# Minibinder design against the SseB protein N-terminal domain-containing protein of Amycolatopsis

Target sequence: MSECVSEVPGAVPTDPVDAVLRLLADGRAEPRDLLEVLPGVVFGIAVDASGTAIVEPSPDGLPTVLVTTAPGHRERVDVPGWLDARLADLAAALPSDGVDVLLNPGGSTSRRVSAQSVRQAWLDAGTE

Starting binder: SPPPKMKLFSEEEKREIREIWREIKRLLERGDLEGAMRIVRENPEYEEILIGLVKDYLREKLQ

In silico complex, binder last:
Amino acid sequence: MSECVSEVPGAVPTDPVDAVLRLLADGRAEPRDLLEVLPGVVFGIAVDASGTAIVEPSPDGLPTVLVTTAPGHRERVDVPGWLDARLADLAAALPSDGVDVLLNPGGSTSRRVSAQSVRQAWLDAGTE
Amino acid sequence: SPPPKMKLFSEEEKREIREIWREIKRLLERGDLEGAMRIVRENPEYEEILIGLVKDYLREKLQ
């Protein structure tokens, strides 16, 4: 199933986070732009059969929770289940001991976001 | 039976966490780590996220 599911998704992003991830991969956005769009998304958190978040090393070797920005990204990840979560749920669920988030694992625009950034984005959401 | 879950908070609980964090941050800005951690311990249901926020703050402000 590998290469024939290349990262040439449709011309339309699945959600605002996917849109920014594409711009980041193209050098046309800044990391802070990603944090501004996190509140608008219902994430999928990969969970094991007992409902505990799955932690896997990112491509750069750091522990991460596997998170999708829309259901269409789930096919790249072979896990028992997914838990829907908004930004506040994701931020609250991250362990305090340095586990980050890997957005859209297996995709060409996949990106690791630090737990600190996720929590900061949550704190910033709703501020005028 | 549902699998064990990540902690999902209600909208009121999320608002409460923000309010508690605001007080903790105020204490940290004054250098009162003992007071800040007392508030964390007084809210054990939110301990994981409050500790994360304290660690984030200290990492950012002490460099």
């Amino acid at each position: 199933m590998s290469e024939c599911v290349s990262e040439v998704p449709g011309a339309v992003p699945t959600d605002p986070v996917d849109a920014v991830l594409r711009l980041l991969a193209d050098g046309r956005a800044e990391p802070r732009d990603l944090l501004e769009v996190l509140p608008g998304v219902v994430f999928g958190i990969a969970v094991d059969a007992s409902g505990t978040a799955i932690v896997e090393p990112s491509p750069d070797g750091l522990p991460t929770v596997l998170v999708t920005t829309a259901p269409g990204h789930r096919e790249r990840v072979d896990v028992p289940g997914w838990l829907d979560a908004r930004l506040a749920d994701l931020a609250a669920a991250l362990p305090s001991d340095g586990v980050d988030v890997l957005l859209n694992p297996g995709g060409s625009t996949s990106r690791r976001v630090s737990a600190q950034s996720v929590r900061q984005a949550w704190l910033d959401a709703g501020t005028e | 039976s549902p699998p064990p879950k990540m902690k999902l908070f209600s909208e009121e609980e999320k608002r409460e966490i923000r309010e508690i964090w605001r007080e903790i941050k105020r204490l940290l800005e004054r250098g009162d780590l003992e007071g800040a951690m007392r508030i964390v311990r007084e809210n054990p249901e939110y301990e994981e996220i409050l500790i994360g926020l304290v660690k984030d703050y200290l990492r950012e402000k002490l460099q």

All structures and binding outcomes described here come from computation, not measurement.

## The binder's third helix

Design 1 mutates lysine 55 to proline and is predicted to bind more loosely than the reference, meaning the best design so far (here, the starting binder). Neither has a reliable placement on the target, so contacts cannot explain the difference. Proline lacks a backbone NH and may disrupt the third helix.

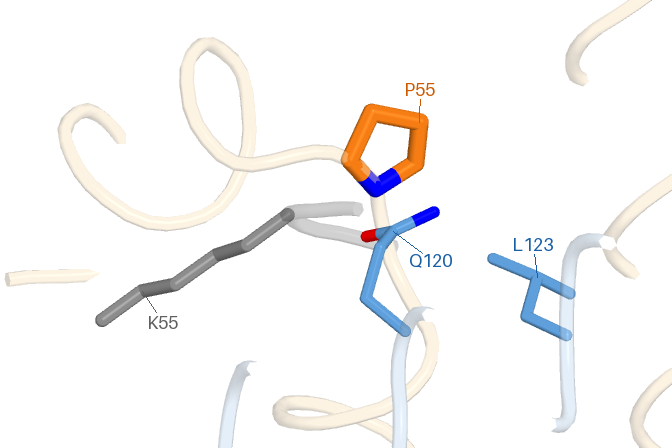
Lysine 55 to proline near target Gln120 and Leu123, with the old binder overlaid on the new pose; the old side chain is gray, the new one orange and the target blue. Dashes in these pictures mark polar contacts in a single prediction; a bond that most other predictions lack is treated as absent in the text.

If leucine 53 is changed to isoleucine, predicted binding stays about level. The mutation rearranges a hydrophobic side chain without enlarging it, and the binder's position remains uncertain.

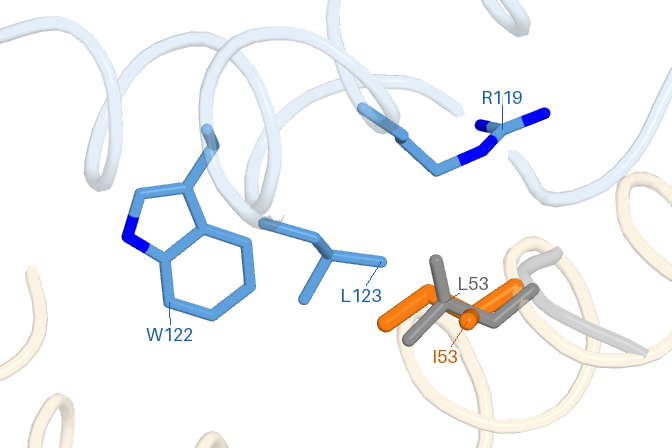
Leucine 53 to isoleucine, with target Arg119, Trp122 and Leu123.

Aspartate 56 to lysine, compared with the reference, produces looser predicted binding. It reverses a charge on the third helix, but without a dependable pose the loss cannot be traced to a target residue.

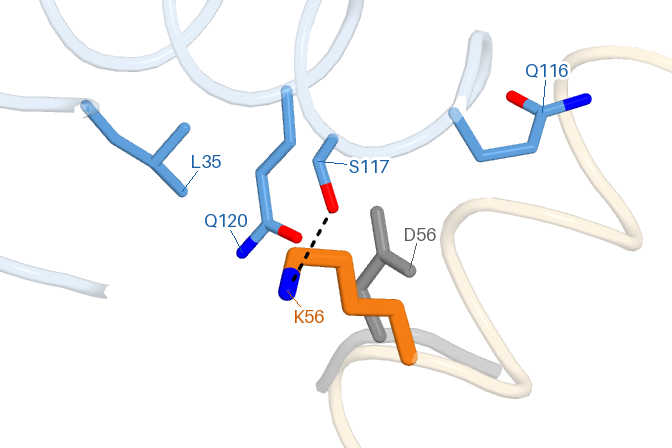
Aspartate 56 to lysine, old binder overlaid on the new pose, with target Leu35, Gln116, Ser117 and Gln120.

The bottom line on lysine 55 to serine with aspartate 56 to serine is poorer predicted binding. Two charged residues give way to small polar ones that favor helices only weakly. The pose is still unresolved, and the mutations cannot be judged separately.

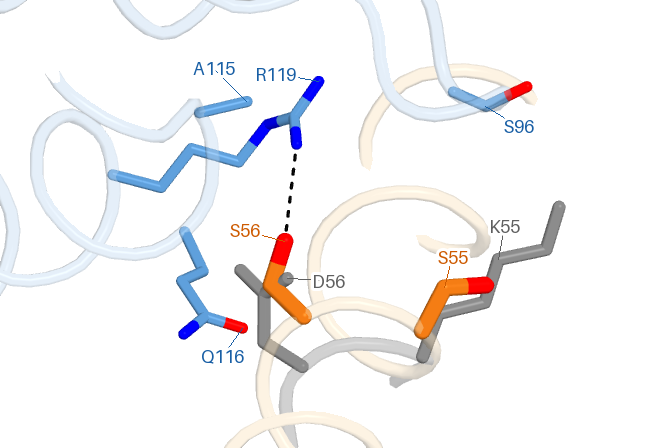
Lysine 55 and aspartate 56 to serine, with target Ser96, Ala115, Gln116 and Arg119.

Computed against the reference, aspartate 56 to tyrosine is negative for binding, again with no trustworthy pose. Basic, small polar and aromatic replacements have now all appeared in weaker designs, which suggests that the carboxylate is useful.

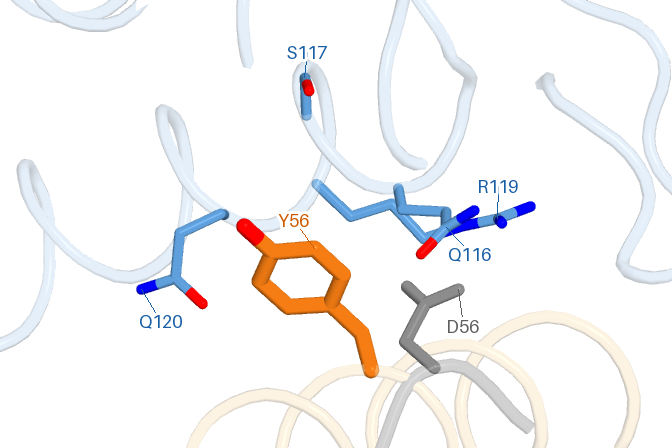
Aspartate 56 to tyrosine, with target Gln116, Ser117, Arg119 and Gln120.

## The N-terminal loop and the third helix

With phenylalanine 9 to leucine and leucine 53 to phenylalanine, the binder is predicted to bind far more tightly. A well-defined pose appears. Leu9, in the binder's N-terminal loop, rests against target Ala92 and makes a backbone hydrogen bond to target Asp89. Binder Phe53 lies against Arg119, Trp122 and Leu123 of the target's C-terminal helix, a surface where an aromatic ring can plausibly cover more than leucine does. The credit cannot be divided, and both mutations carry forward in the new reference.

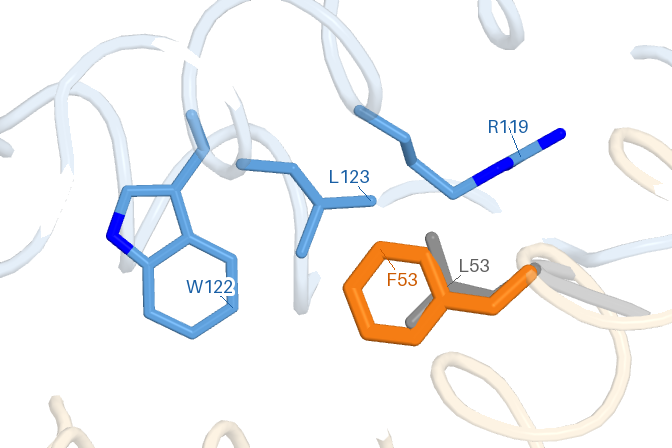
Leucine 53 to phenylalanine, with target Arg119, Trp122 and Leu123.

If phenylalanine 53 goes back to leucine and aspartate 56 also becomes leucine, predicted binding drops sharply. The pose becomes uncertain again. In the reference, binder Asp56 touches target Gln116 and forms a salt bridge with target Arg119, which Phe53 also contacts. This design removes both the ring and the charge from around that arginine, and either loss could be responsible.

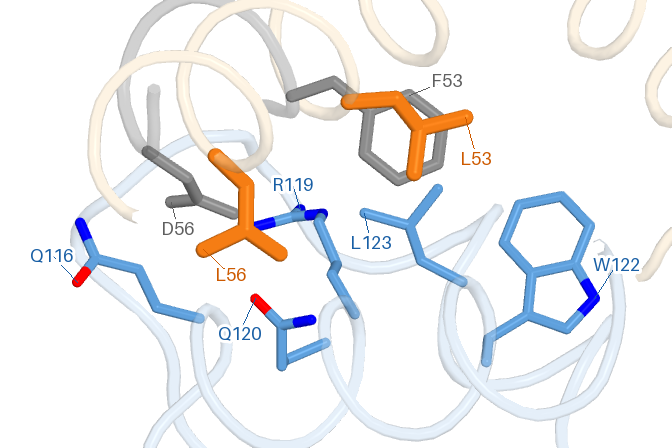
Phenylalanine 53 and aspartate 56 to leucine, with target Gln116, Arg119, Gln120, Trp122 and Leu123.

Proline 4 to tyrosine with lysine 14 to methionine produces predicted binding roughly equivalent to the reference. In the loop, Tyr4 keeps the backbone-to-backbone hydrogen bond with target Ala53 and the contacts with target Val55 and Pro95. It reaches target Val99 but gives up packing against Ala53 and Ala93. In the first helix, Met14 keeps lysine's contacts with target Ala88 and Trp122 and adds Arg86. Binder Leu9 and Glu11 also pick up polar contacts with that arginine. These changes bring no net benefit, and neither mutation is kept.

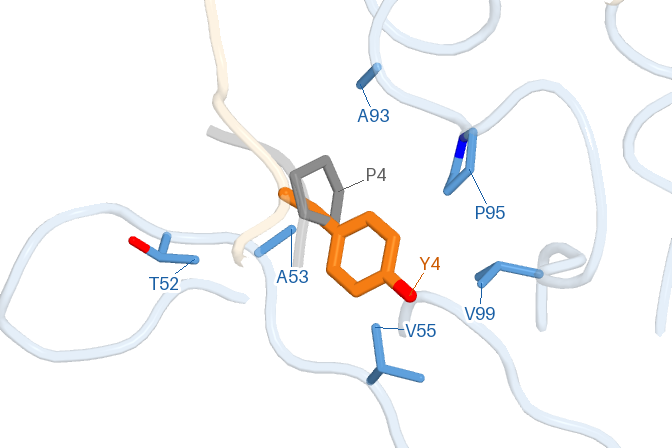
Proline 4 to tyrosine, with target Thr52, Ala53, Val55, Ala93, Pro95 and Val99.

For isoleucine 51 to tryptophan, the verdict is poorer predicted binding. Ile51, on the third helix, sits against Ser96 in a target loop, whereas the larger tryptophan only grazes it. Binder Lys55 gains a hydrogen bond to that serine, evidently without compensating. The indole probably fits this small polar spot poorly.

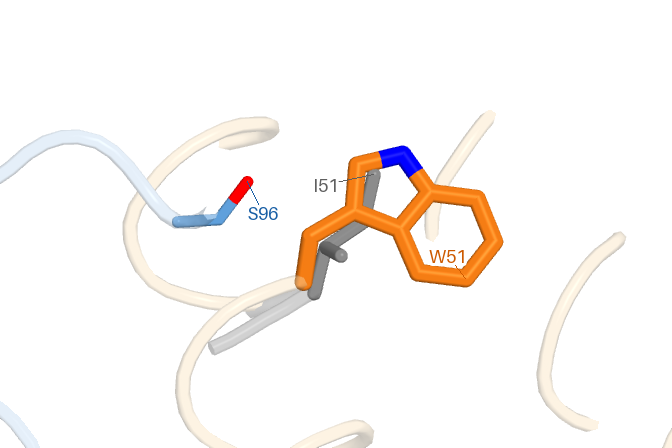
Isoleucine 51 to tryptophan, with target Ser96.

Computed against the reference, proline 4 to phenylalanine is positive for binding. Phe4 retains the backbone hydrogen bond to target Ala53 and proline's packing against target Ala53, Val55, Ala93 and Pro95, and it extends to Val65 and Leu94. Binder Met6 loses touch with Ala53. The ring seems to fill this nonpolar pocket more fully. The earlier tyrosine design may have been held back by its hydroxyl or by the accompanying Met14. Phe4 joins the reference.

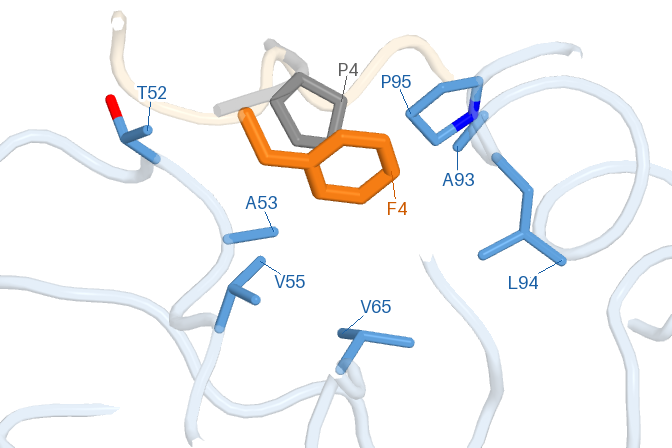
Proline 4 to phenylalanine, with target Thr52, Ala53, Val55, Val65, Ala93, Leu94 and Pro95.

## The helical face around target Trp122 and Ser96

With phenylalanine 53 to asparagine, the binder is predicted to bind far more loosely. Asn53 still touches target Arg119 and Leu123 but no longer reaches Trp122. Binder Arg18 also stops packing on that tryptophan, and Ile51 leaves target Ser96. New polar contacts from binder Trp21 and Lys25 to target Asp124 do not make up the loss. This single mutation isolates position 53 and suggests that its large nonpolar ring helps seat the neighboring residues too.

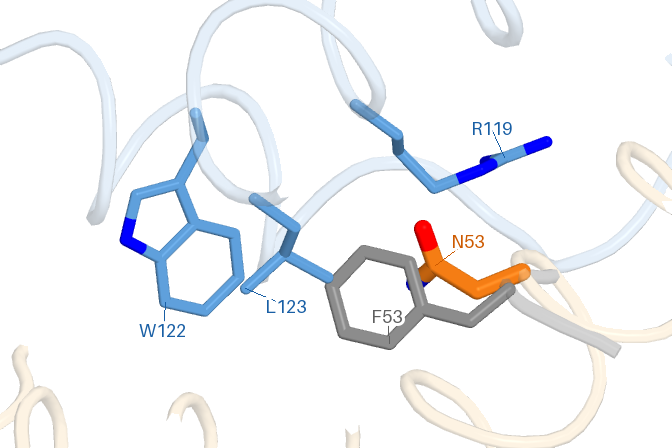
Phenylalanine 53 to asparagine, with target Arg119, Trp122 and Leu123.

If lysine 14 becomes phenylalanine, predicted binding hardly moves. The ring keeps target Ala88 and Trp122 and adds Ala92, while binder Leu9 loses both Ala92 and its hydrogen bond to target Asp89. Other contacts shift, including a new salt bridge from binder Glu11 to target Arg86. Phe14 appears to take over surface that Leu9 already covered, and lysine stays.

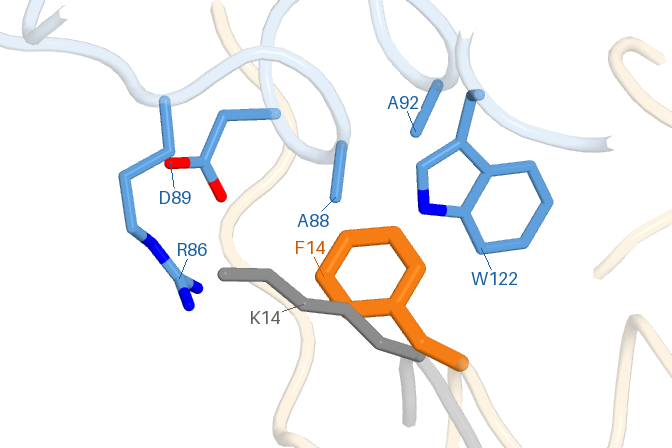
Lysine 14 to phenylalanine, with target Arg86, Ala88, Asp89, Ala92 and Trp122.

Lysine 55 to histidine, compared with the reference, produces looser predicted binding. Lysine only brushes target Ser96 and Asp97, and histidine brushes only the serine. Such faint contacts explain little, though lysine's positive charge near Asp97 or its greater preference for helices may matter.

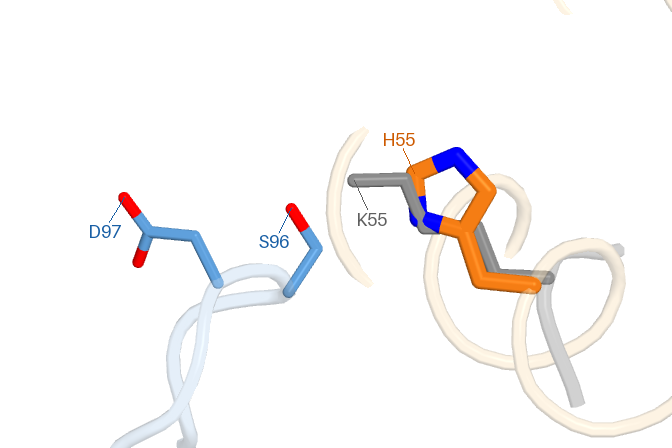
Lysine 55 to histidine, with target Ser96 and Asp97.

The bottom line on arginine 18 to methionine with isoleucine 49 to histidine is much poorer predicted binding. Met18, on the first helix, still packs on target Trp122 and Gly126 and adds Leu123, but it cannot make arginine's hydrogen bond to the Trp122 backbone. On the third helix, Ile49 covered target Ala91, Ala92 and Trp122, while His49 keeps only Ala92, with a hydrogen bond to its backbone. Small gains elsewhere do not offset this. The lost arginine bond, the polar ring on a hydrophobic patch, or both could account for the drop.

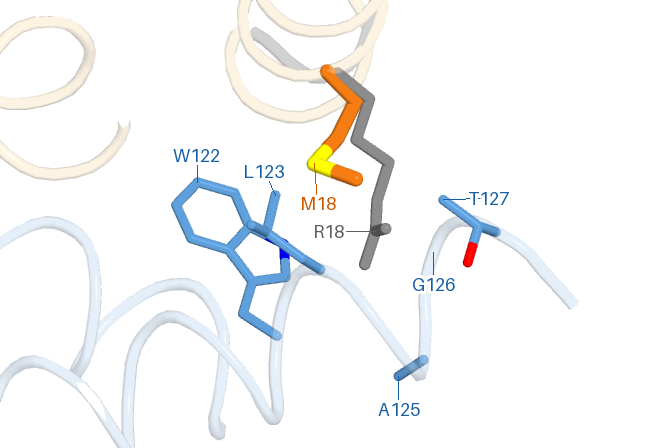
Arginine 18 to methionine, with target Trp122, Leu123, Ala125, Gly126 and Thr127.

Computed against the reference, isoleucine 17 to threonine with lysine 55 to glutamate is strongly negative for binding. Thr17, on the first helix, still touches target Trp122 but offers it less nonpolar surface. Glu55 only grazes target Ser96 and may be repelled by nearby Asp97. Binder Leu9 also loses its hydrogen bond to target Asp89. The two mutations' shares are unknown.

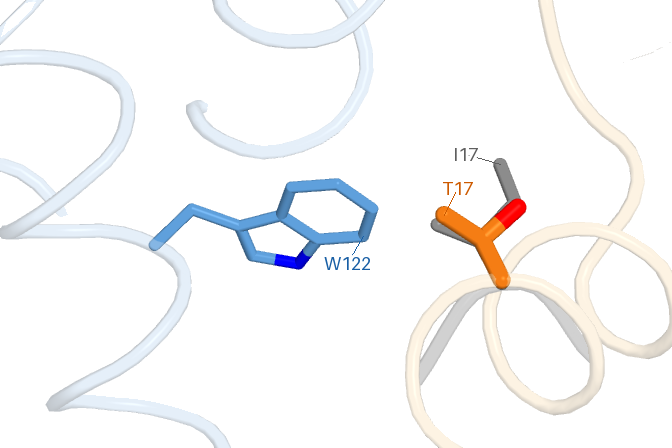
Isoleucine 17 to threonine, with target Trp122.

## The target's strands and the loop around Ser96

With methionine 6 to proline, the binder is predicted to bind far more tightly. Pro6 keeps methionine's contacts with target Ile45, Leu83 and Ala93 and adds Val47 and Ala53. Along the same binder loop, Phe4 gains target Val99 and Leu8 gains target Ala85. The compact ring probably fits closely against these nonpolar residues, most of them on strands, while restraining the loop in its bound shape. This design becomes the reference.

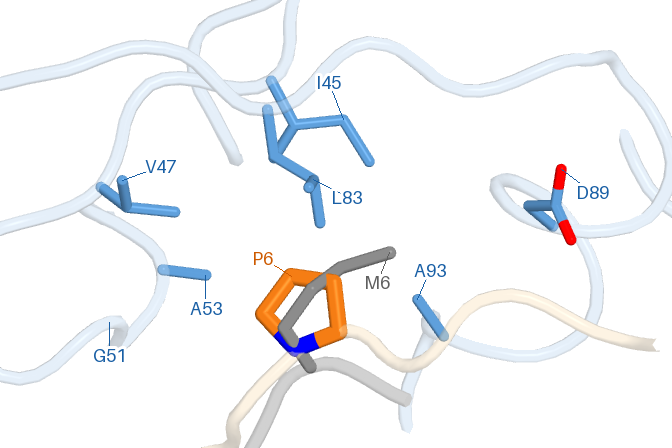
Methionine 6 to proline, with target Ile45, Val47, Gly51, Ala53, Leu83, Asp89 and Ala93.

If serine 1 becomes asparagine, predicted binding stays essentially put. The binder's first residue trades a hydrogen bond with target Asp97 for packing on target Pro63 and Val99, and binder Glu48 settles against target Pro95 and Ser96. A chain end is likely mobile enough to accept either arrangement. Serine is retained.

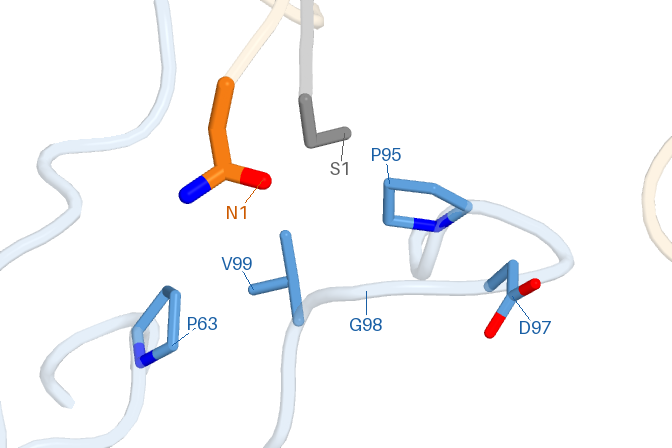
Serine 1 to asparagine, with target Pro63, Pro95, Asp97, Gly98 and Val99.

Glycine 52 to alanine produces predicted binding about equivalent to the reference. The added methyl on the third helix turns glancing contacts with target Ser96 and Arg119 into packing. Binder Glu48 and Asp56 also gain contacts, but Ile49 loses target Ala91 and Ile51 loses Ser96. The gains and losses seem to cancel, and glycine remains.

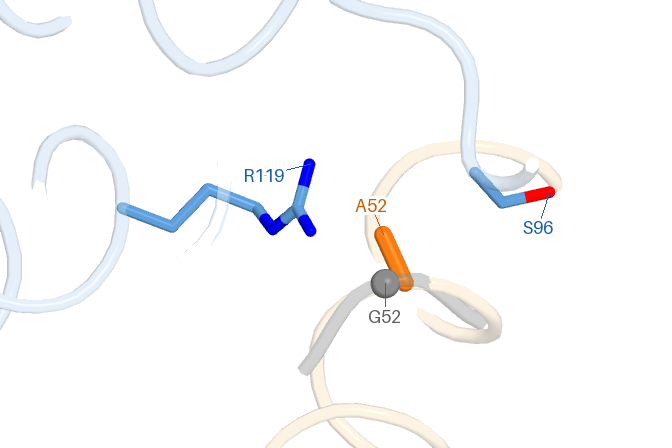
Glycine 52 to alanine, with target Ser96 and Arg119.

## The complete interface

The best design overall is the one that introduces Pro6, and it also carries Phe4, Leu9 and Phe53. It has a confidently modelled interface and is predicted to bind far better than the starting binder.

Final binder: SPPFKPKLLSEEEKREIREIWREIKRLLERGDLEGAMRIVRENPEYEEILIGFVKDYLREKLQ

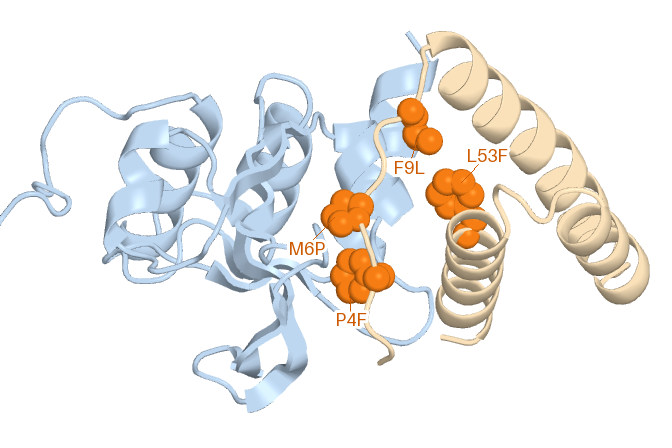
The whole final complex, with the target pale blue, the binder pale orange and side chains that differ from the start as orange spheres.

## What the target favors

The predictions favor a binder that covers two largely nonpolar areas. The first, around target Ile45, Val47, Ala53, Val55, Leu83 and Ala93, takes the N-terminal loop. It favors phenylalanine at binder position 4, whose backbone bonds to target Ala53, and proline at 6. Leu8 and Leu9 continue the packing toward target Asp89 and Ala92, although Leu9 was never tested alone.

The second area centers on target Arg119, Trp122 and Leu123. It favors phenylalanine at binder position 53, with aspartate at 56 to pair with Arg119. The predictions also support keeping hydrophobic Ile17 and Ile49 against Trp122 and Arg18 bonded to its backbone, though that evidence comes from paired mutations.

The changes to avoid, on these predictions, are a small polar residue at binder position 53, loss of the acid at 56, tryptophan at 51 and replacement of Lys55, despite its faint contacts. Positions 1, 14 and 52 tolerate the substitutions tried, but their new contacts bring no predicted gain, apparently because other contacts are given up in exchange.